# Substitutions in a minibinder designed against EsxC

The target was the ESAT-6-like protein EsxC of Mycobacterium tuberculosis.

Target sequence: MSDQITYNPGAVSDFASDVGSRAGQLHMIYEDTASKTNALQEFFAGHGAQGFFDAQAQMLSGLQGLIETVGQHGTTTGHVLDNAIGTDQAIAGLF

Starting binder sequence: SSSSSSSASSLQKEILKMFDKIEDVLEETLDKEDDFLEKQAPGKFPGYTKDLKKRLAALRAAR

Structure prediction before any mutation:
């Protein structure tokens, strides 16, 4: 049965799990990137690379926030979908 | 005698690839969310991921 437009709790759960897995991958890449950036900064301390590392730090901060937000946004999507479908059915029942 | 400049260039290139990977996974995740919502509730969530995609695009442009 391929009623793809119908709310499916199993599909919602699978999607949330996939987003969680992707968020985990992103956190690991982020931490490795931050570690490498720090190592490079330590290696070249005092060689006039300050602007580069300031820019890298700003990018890392922005990505960290976005990674967290996207992960929460994706896992919340199932609840938003469930609420919207439930509201639709309740409204339909009033007529 | 030139190993330090080669080493730094290689490490920076790796770091930039990792930024690109993070951004790609984020964009794919948002695209899959849009696709999922369209399959489950077509037309009910227009632009649901728009702000996050705009924020991602801004980060990509800043690099």
């Amino acid at each position: 049965m391929s009623d793809q437009i119908t709310y499916n709790p199993g599909a919602v759960s699978d999607f949330a799990s996939d987003v969680g897995s992707r968020a985990g991958q992103l956190h690991m890449i982020y931490e490795d990137t931050a570690s490498k950036t720090n190592a490079l900064q330590e290696f070249f301390a005092g060689h006039g690379a300050q602007g580069f590392f300031d820019a890298q730090a700003q990018m890392l901060s922005g990505l960290q926030g976005l990674i967290e937000t996207v992960g929460q946004h994706g896992t919340t999507t199932g609840h938003v979908l469930d609420n919207a479908i439930g509201t639709d059915q309740a409204i339909a029942g009033l007529f | 005698s030139s190993s330090s400049s080669s080493s730094a260039s290689s490490l920076q290139k790796e770091i930039l690839k990792m930024f690109d990977k993070i951004e790609d996974v984020l964009e794919e995740t948002l695209d899959k969310e849009d696709d999922f919502l369209e399959k489950q509730a077509p037309g009910k969530f227009p632009g649901y991921t728009k702000d996050l995609k705009k924020r991602l695009a801004a980060l990509r442009a800043a690099r």

All structures, and the effect of every substitution, were inferred from computational predictions rather than measured.

## The second helix and its preceding loop

The first variant combined p.Lys44Arg and p.Leu59Val. Binder Lys44, in the loop between the helices, had formed a salt bridge with target Asp88, while Leu59, on the second helix, lay against target Met59, Gly62, Leu63 and Leu66. The pair was predicted to be tolerated, without benefit, and was not kept. Arg44 retained the salt bridge and added a hydrogen bond to target Tyr7, but the shorter Val59 reached only Leu63, so a gain and a loss may have cancelled.

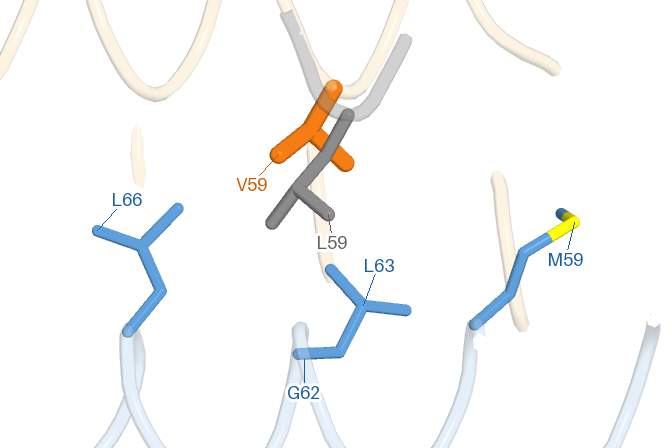
The p.Leu59Val site, with the old side chain in gray, the new one in orange, and target Met59, Gly62, Leu63 and Leu66 in blue. Dashes in these pictures mark polar contacts in a single prediction; the text goes by what most predictions agree on, which may be fewer bonds.

## Along the first helix

The substitution p.Gln12Lys replaced a glutamine that touched target Leu40 and Phe52. By the model, the variant was about as likely to bind as before, and the parent sequence stood. Lys12 kept only the Leu40 contact, suggesting that the one with Phe52 contributed little.

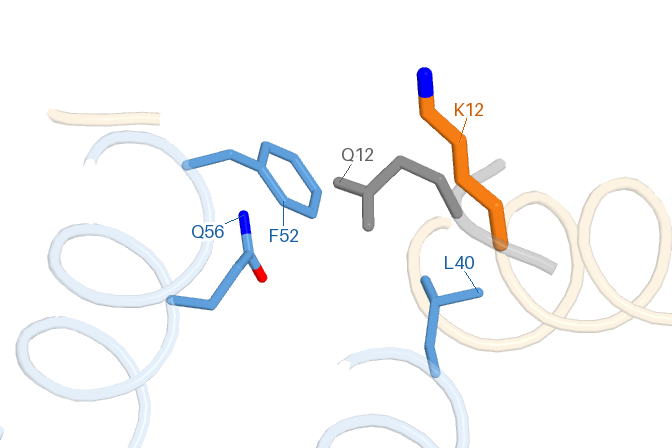
The p.Gln12Lys site with target Leu40, Phe52 and Gln56.

Next came p.Phe19Tyr with p.Val25Glu. Binder Phe19 had sat among target Thr33, Gln56, Met59, Leu60 and Leu63, and Val25 against target Leu26. This variant was expected to be a stronger binder and became the parent sequence. Tyr19 preserved the ring's packing while hydrogen bonding to Gln56, and Glu25 still touched Leu26 while forming a salt bridge with target Arg22. Each added a polar interaction to existing packing, so either or both could have been responsible.

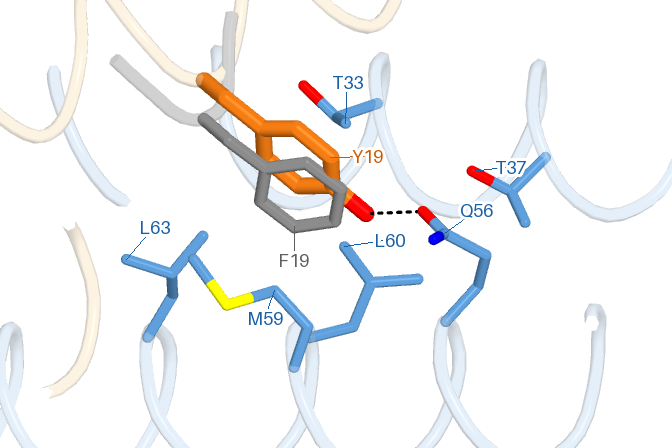
The p.Phe19Tyr site among target Thr33, Gln56, Met59, Leu60 and Leu63.

In p.Lys32Gln, a neutral amide replaced a lysine that rested against the similarly charged target Arg22. The change was predicted to be neutral and was not retained. Gln32 formed a hydrogen bond with Arg22, but binder Glu28 lost its salt bridge to that arginine, perhaps offsetting any relief from repulsion.

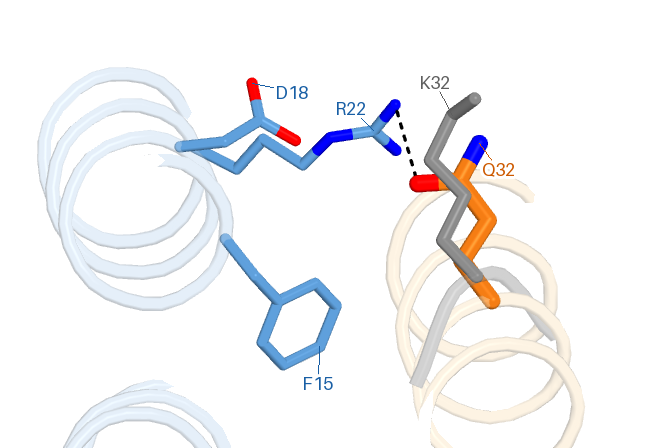
The p.Lys32Gln site with target Phe15, Asp18 and Arg22.

## Around target Phe15 and His73

One variant carried p.Phe36Tyr, p.Leu52Gln and p.Arg55Leu. Late in the first helix, binder Phe36 had nestled among target Ala11, Val12, Phe15, Thr77 and Leu81. On the second, Leu52 touched target Thr69, Val70 and His73, and Arg55 touched target Leu66. The result was expected to be a weaker binder and was discarded. Tyr36 hydrogen bonded to the backbone of Ala11 and Val12 but left Thr77 and Leu81, Gln52 exchanged Val70 for Leu66, and Leu55 stayed on Leu66. Polar groups at two largely nonpolar sites were a plausible cost, although no substitution was tested alone.

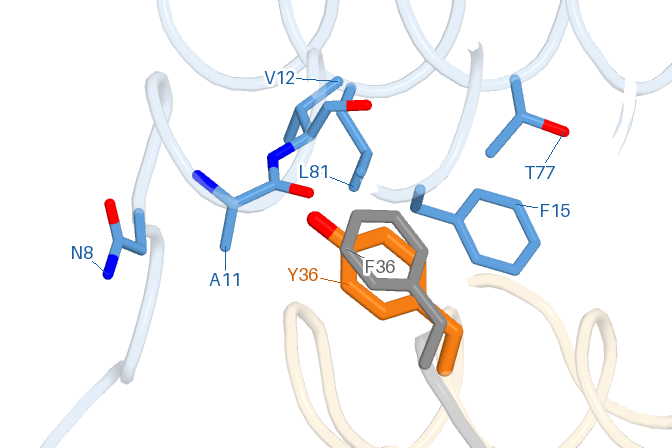
The p.Phe36Tyr site with target Ala11, Val12, Phe15, Thr77 and Leu81.

The substitutions p.Ile15His, p.Glu33Asn and p.Gln40Asp spanned much of the first helix. Binder Ile15 had contacted target Lys36, Thr37 and Leu40. Glu33 lay on target Phe15 and hydrogen bonded to His73 and Thr77, while Gln40 touched target Leu81 and bonded to the backbone of Thr6 and Asn8. The model made this variant far less likely to bind, and it was dropped. The binder adopted a different pose, with His15 beside target Phe15, Val19 and His73, Asn33 bonded to target Thr37 and Gln56, and Asp40 only grazing target Phe44. Altering several anchors together probably removed what had favored the earlier arrangement.

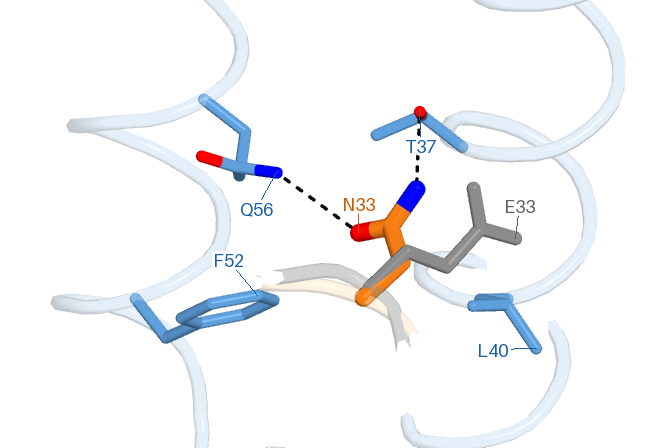
The p.Glu33Asn site with target Thr37, Leu40, Phe52 and Gln56, the parent binder superposed on the variant's pose.

## The middle of the first helix

With p.Glu28Gln, the binder gave up a charge that had paired with target Arg22. Predicted binding was essentially unchanged, and the parent sequence was retained. Gln28 hydrogen bonded to the same arginine, which suggested that a neutral polar partner sufficed here, possibly because binder Glu25 supplied a negative charge nearby.

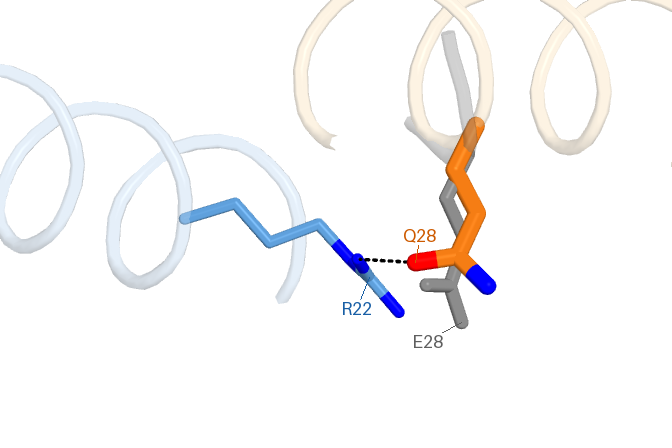
The p.Glu28Gln site beside target Arg22.

The substitution p.Ile15Met put a flexible, unbranched side chain where isoleucine had met target Lys36, Thr37 and Leu40. It was predicted to be tolerated but was not adopted. Met15 kept Thr37 and reached target Gln56 in place of the other two, apparently an even trade.

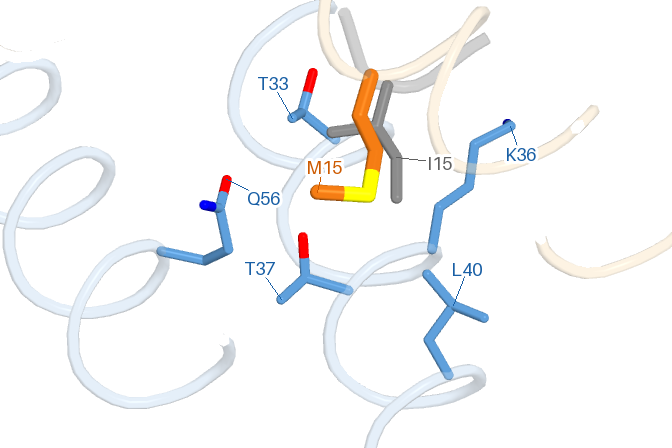
The p.Ile15Met site with target Lys36, Thr37, Leu40 and Gln56.

Binder Leu26, altered by p.Leu26Ile, had occupied a hydrophobic patch formed by target Leu26, Leu66, Ile67 and Val70. The variant was expected to be neither a stronger nor a weaker binder, and leucine stayed. Ile26 lost Val70 but held the rest, consistent with a patch that accepted either branching pattern at this size.

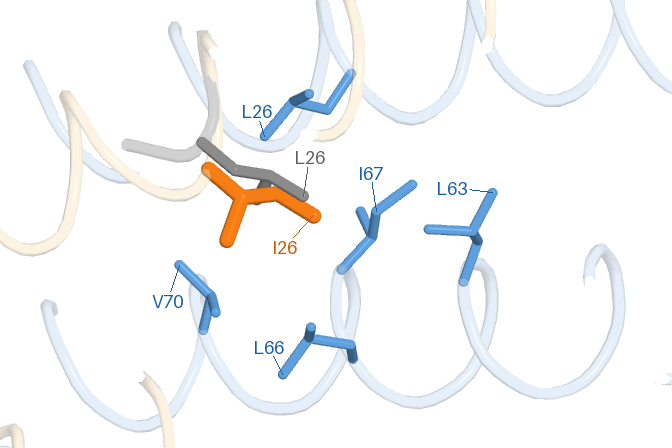
The p.Leu26Ile site among target Leu26, Leu66, Ile67 and Val70.

## The two ends of the interface

The next variant paired p.Phe36Trp with p.Gln40Thr. Binder Phe36 had filled the space bounded by target Ala11, Val12, Phe15, Thr77 and Leu81, and Gln40 had engaged target Thr6, Asn8 and Leu81. The combination was predicted to be severely damaging and was rejected. The binder could not be placed reliably, so no new contacts could be assigned. Tryptophan may have been too bulky, or the β-branched threonine may have disturbed the end of the helix.

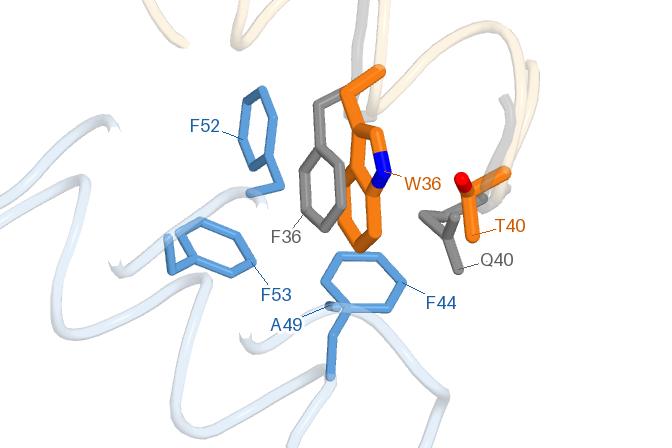
The p.Phe36Trp and p.Gln40Thr sites with target Phe44, Ala49, Phe52 and Phe53, the parent binder superposed on the variant's pose.

Another variant introduced p.Ala8Pro and p.Glu33Ile. Binder Ala8, early in the first helix, had touched target Phe43 and Phe44, whereas Glu33 lay on target Phe15 and hydrogen bonded to His73 and Thr77. By the model it was less likely to bind, and it was set aside. Pro8 kept both aromatic neighbors, while Ile33 rested on target Phe15 and Val19 without either hydrogen bond. Losing those bonds seemed the likelier cause, although the substitutions were not separated.

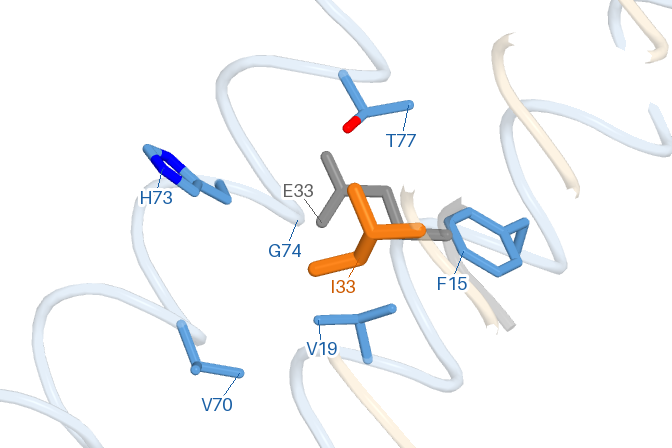
The p.Glu33Ile site with target Phe15, Val19, His73 and Thr77.

The pair p.Tyr48Phe and p.Arg63His altered the second helix and the binder's last residue. Tyr48 had touched target His73 and Val80, with a backbone hydrogen bond to His73, and Arg63 had leaned on target Met59. A weaker binder was expected, and neither change was kept. Phe48 contacted target His73, Thr77, Val80 and Leu94 but lacked the hydrogen bond, while His63 remained on Met59. Binder Gln40 also lost its bond to target Asn8. The wider packing may not have repaid these polar losses.

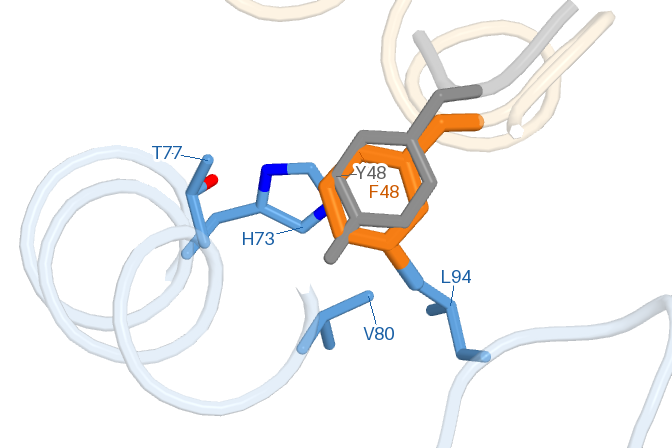
The p.Tyr48Phe site with target His73, Thr77, Val80 and Leu94.

In p.Gln40Tyr, an aromatic ring replaced the glutamine that touched target Leu81 and bonded to the backbone of Thr6 and Asn8. This was predicted to be tolerated, with no gain, so the parent sequence stood. Tyr40 lay against target Thr6, Asn8 and Ala11 and preserved the main-chain hydrogen bond with Thr6. The glutamine side chain therefore appeared replaceable, at least when that backbone pairing survived.

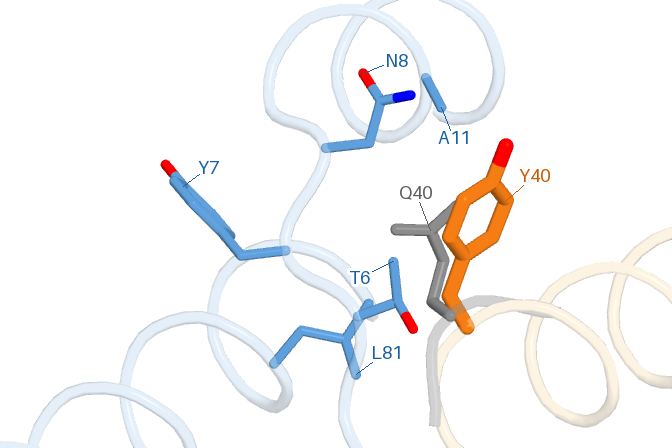
The p.Gln40Tyr site with target Thr6, Asn8, Ala11 and Leu81.

## The first helix and the amino terminus

The substitution p.Met18Asn shortened a side chain that had stretched across target Ile29, Asp32, Thr33 and Lys36. It was predicted to be advantageous and entered the parent sequence. Asn18 still touched Ile29 and Thr33 and now hydrogen bonded to Asp32 and Thr33. This partly polar surface probably suited a small amide, which could satisfy its carboxylate and hydroxyl groups, better than a methionine that merely covered them.

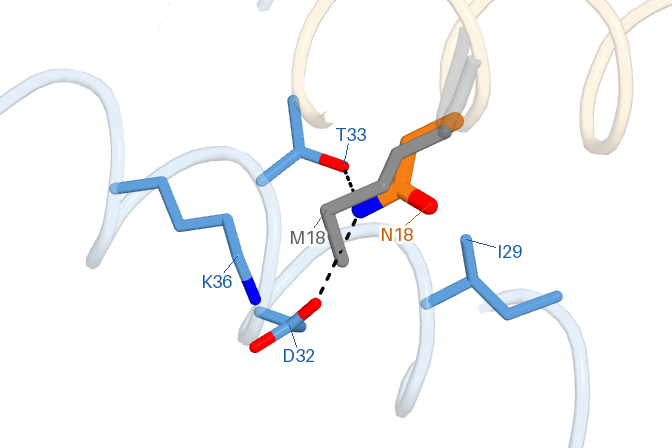
The p.Met18Asn site with target Ile29, Asp32, Thr33 and Lys36.

On that background, p.Ala8Pro was combined with p.Thr29Ile. Binder Ala8 had contacted target Phe43, and Thr29 had contacted target Arg22 and Val70. The modelled likelihood of binding stayed about the same, and the variant was not adopted. Pro8 remained on Phe43, and binder Ile29 extended its reach to target Val19. Losses elsewhere, including the bond from binder Gln40 to target Asn8, may have balanced the added hydrophobic contact.

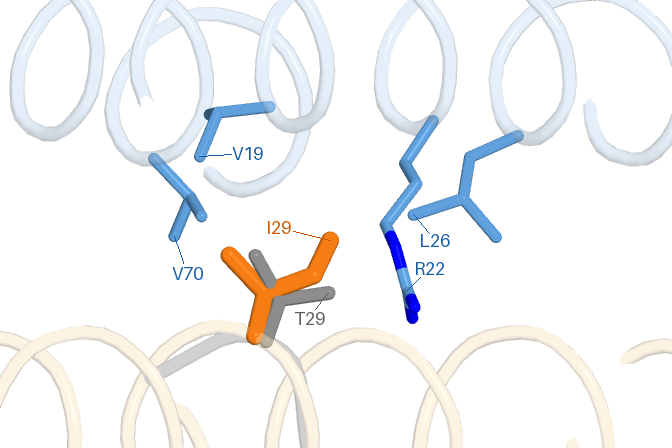
The p.Thr29Ile site with target Val19, Arg22, Leu26 and Val70.

A related variant joined p.Ser2Pro to p.Ala8Pro and p.Thr29Ile. In the parent sequence, Ser2 lay in the amino-terminal tail with no consistent target partner, Ala8 touched target Phe43, and Thr29 touched target Arg22 and Val70. This variant was expected to be a stronger binder, and all three substitutions were kept. Pro8 met both target Phe43 and Phe44, binder Ile29 again added target Val19, and Pro2 made no lasting contact. Only Pro2 distinguished this variant from the preceding one, so direct contacts did not readily explain the gain. It may have stiffened the tail, but it was never tested without the other two.

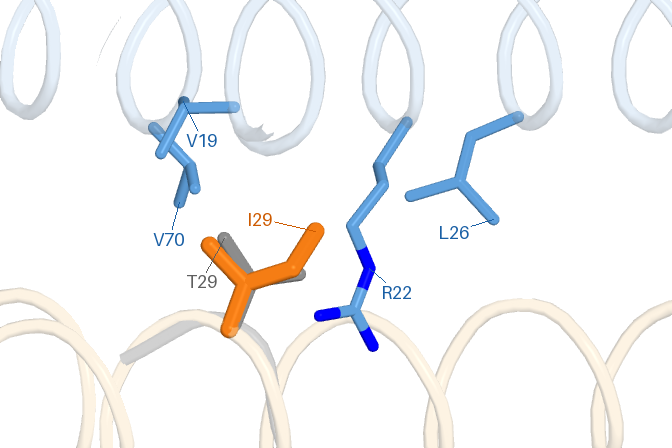
The p.Thr29Ile site in the triple variant, with target Val19, Arg22, Leu26 and Val70.

## The interface as a whole

That variant was the best design overall, carrying p.Ser2Pro, p.Ala8Pro, p.Met18Asn, p.Phe19Tyr, p.Val25Glu and p.Thr29Ile. By the model it was far more likely to bind than the starting design, and its interface was predicted with confidence.

Final binder sequence: SPSSSSSPSSLQKEILKNYDKIEDELEEILDKEDDFLEKQAPGKFPGYTKDLKKRLAALRAAR

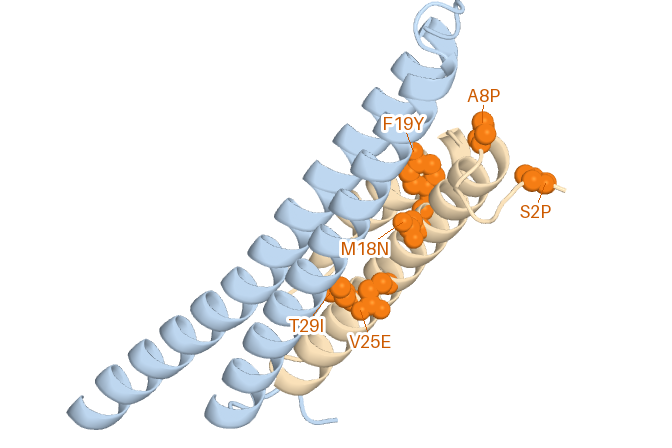
The final complex, with EsxC in pale blue, the binder in pale orange, and side chains that differ from the start as orange spheres.

The predictions favored a long hydrophobic face with well-placed polar partners along it. Binder Ile22, Leu26, Ile29 and Leu30, supported by Leu56 and Leu59, covered the central surface around target Leu26, Leu63, Leu66, Ile67 and Val70. At one end, binder Pro8, Leu11 and Ile15 lay along the target from Lys36 to Phe44. At the other, binder Phe36 fitted among target Ala11, Val12, Phe15 and Leu81.

The favored polar residues were a small amide at binder position 18 for target Asp32 and Thr33 and, introduced together, tyrosine at 19 for target Gln56 and glutamate at 25 for target Arg22. Binder Glu33 and Tyr48 supplied hydrogen bonds at target His73. Binder positions 12, 15, 26, 28, 32 and 40 each accepted a single replacement with little predicted effect.

The predictions disfavored variants that enlarged or hydroxylated binder Phe36, replaced Glu33, or removed the hydroxyl of Tyr48. Each of those changes came with others, so their individual costs remained uncertain, but the pattern favored leaving all three residues intact and not trading their fit or hydrogen bonds for extra bulk or hydrophobicity.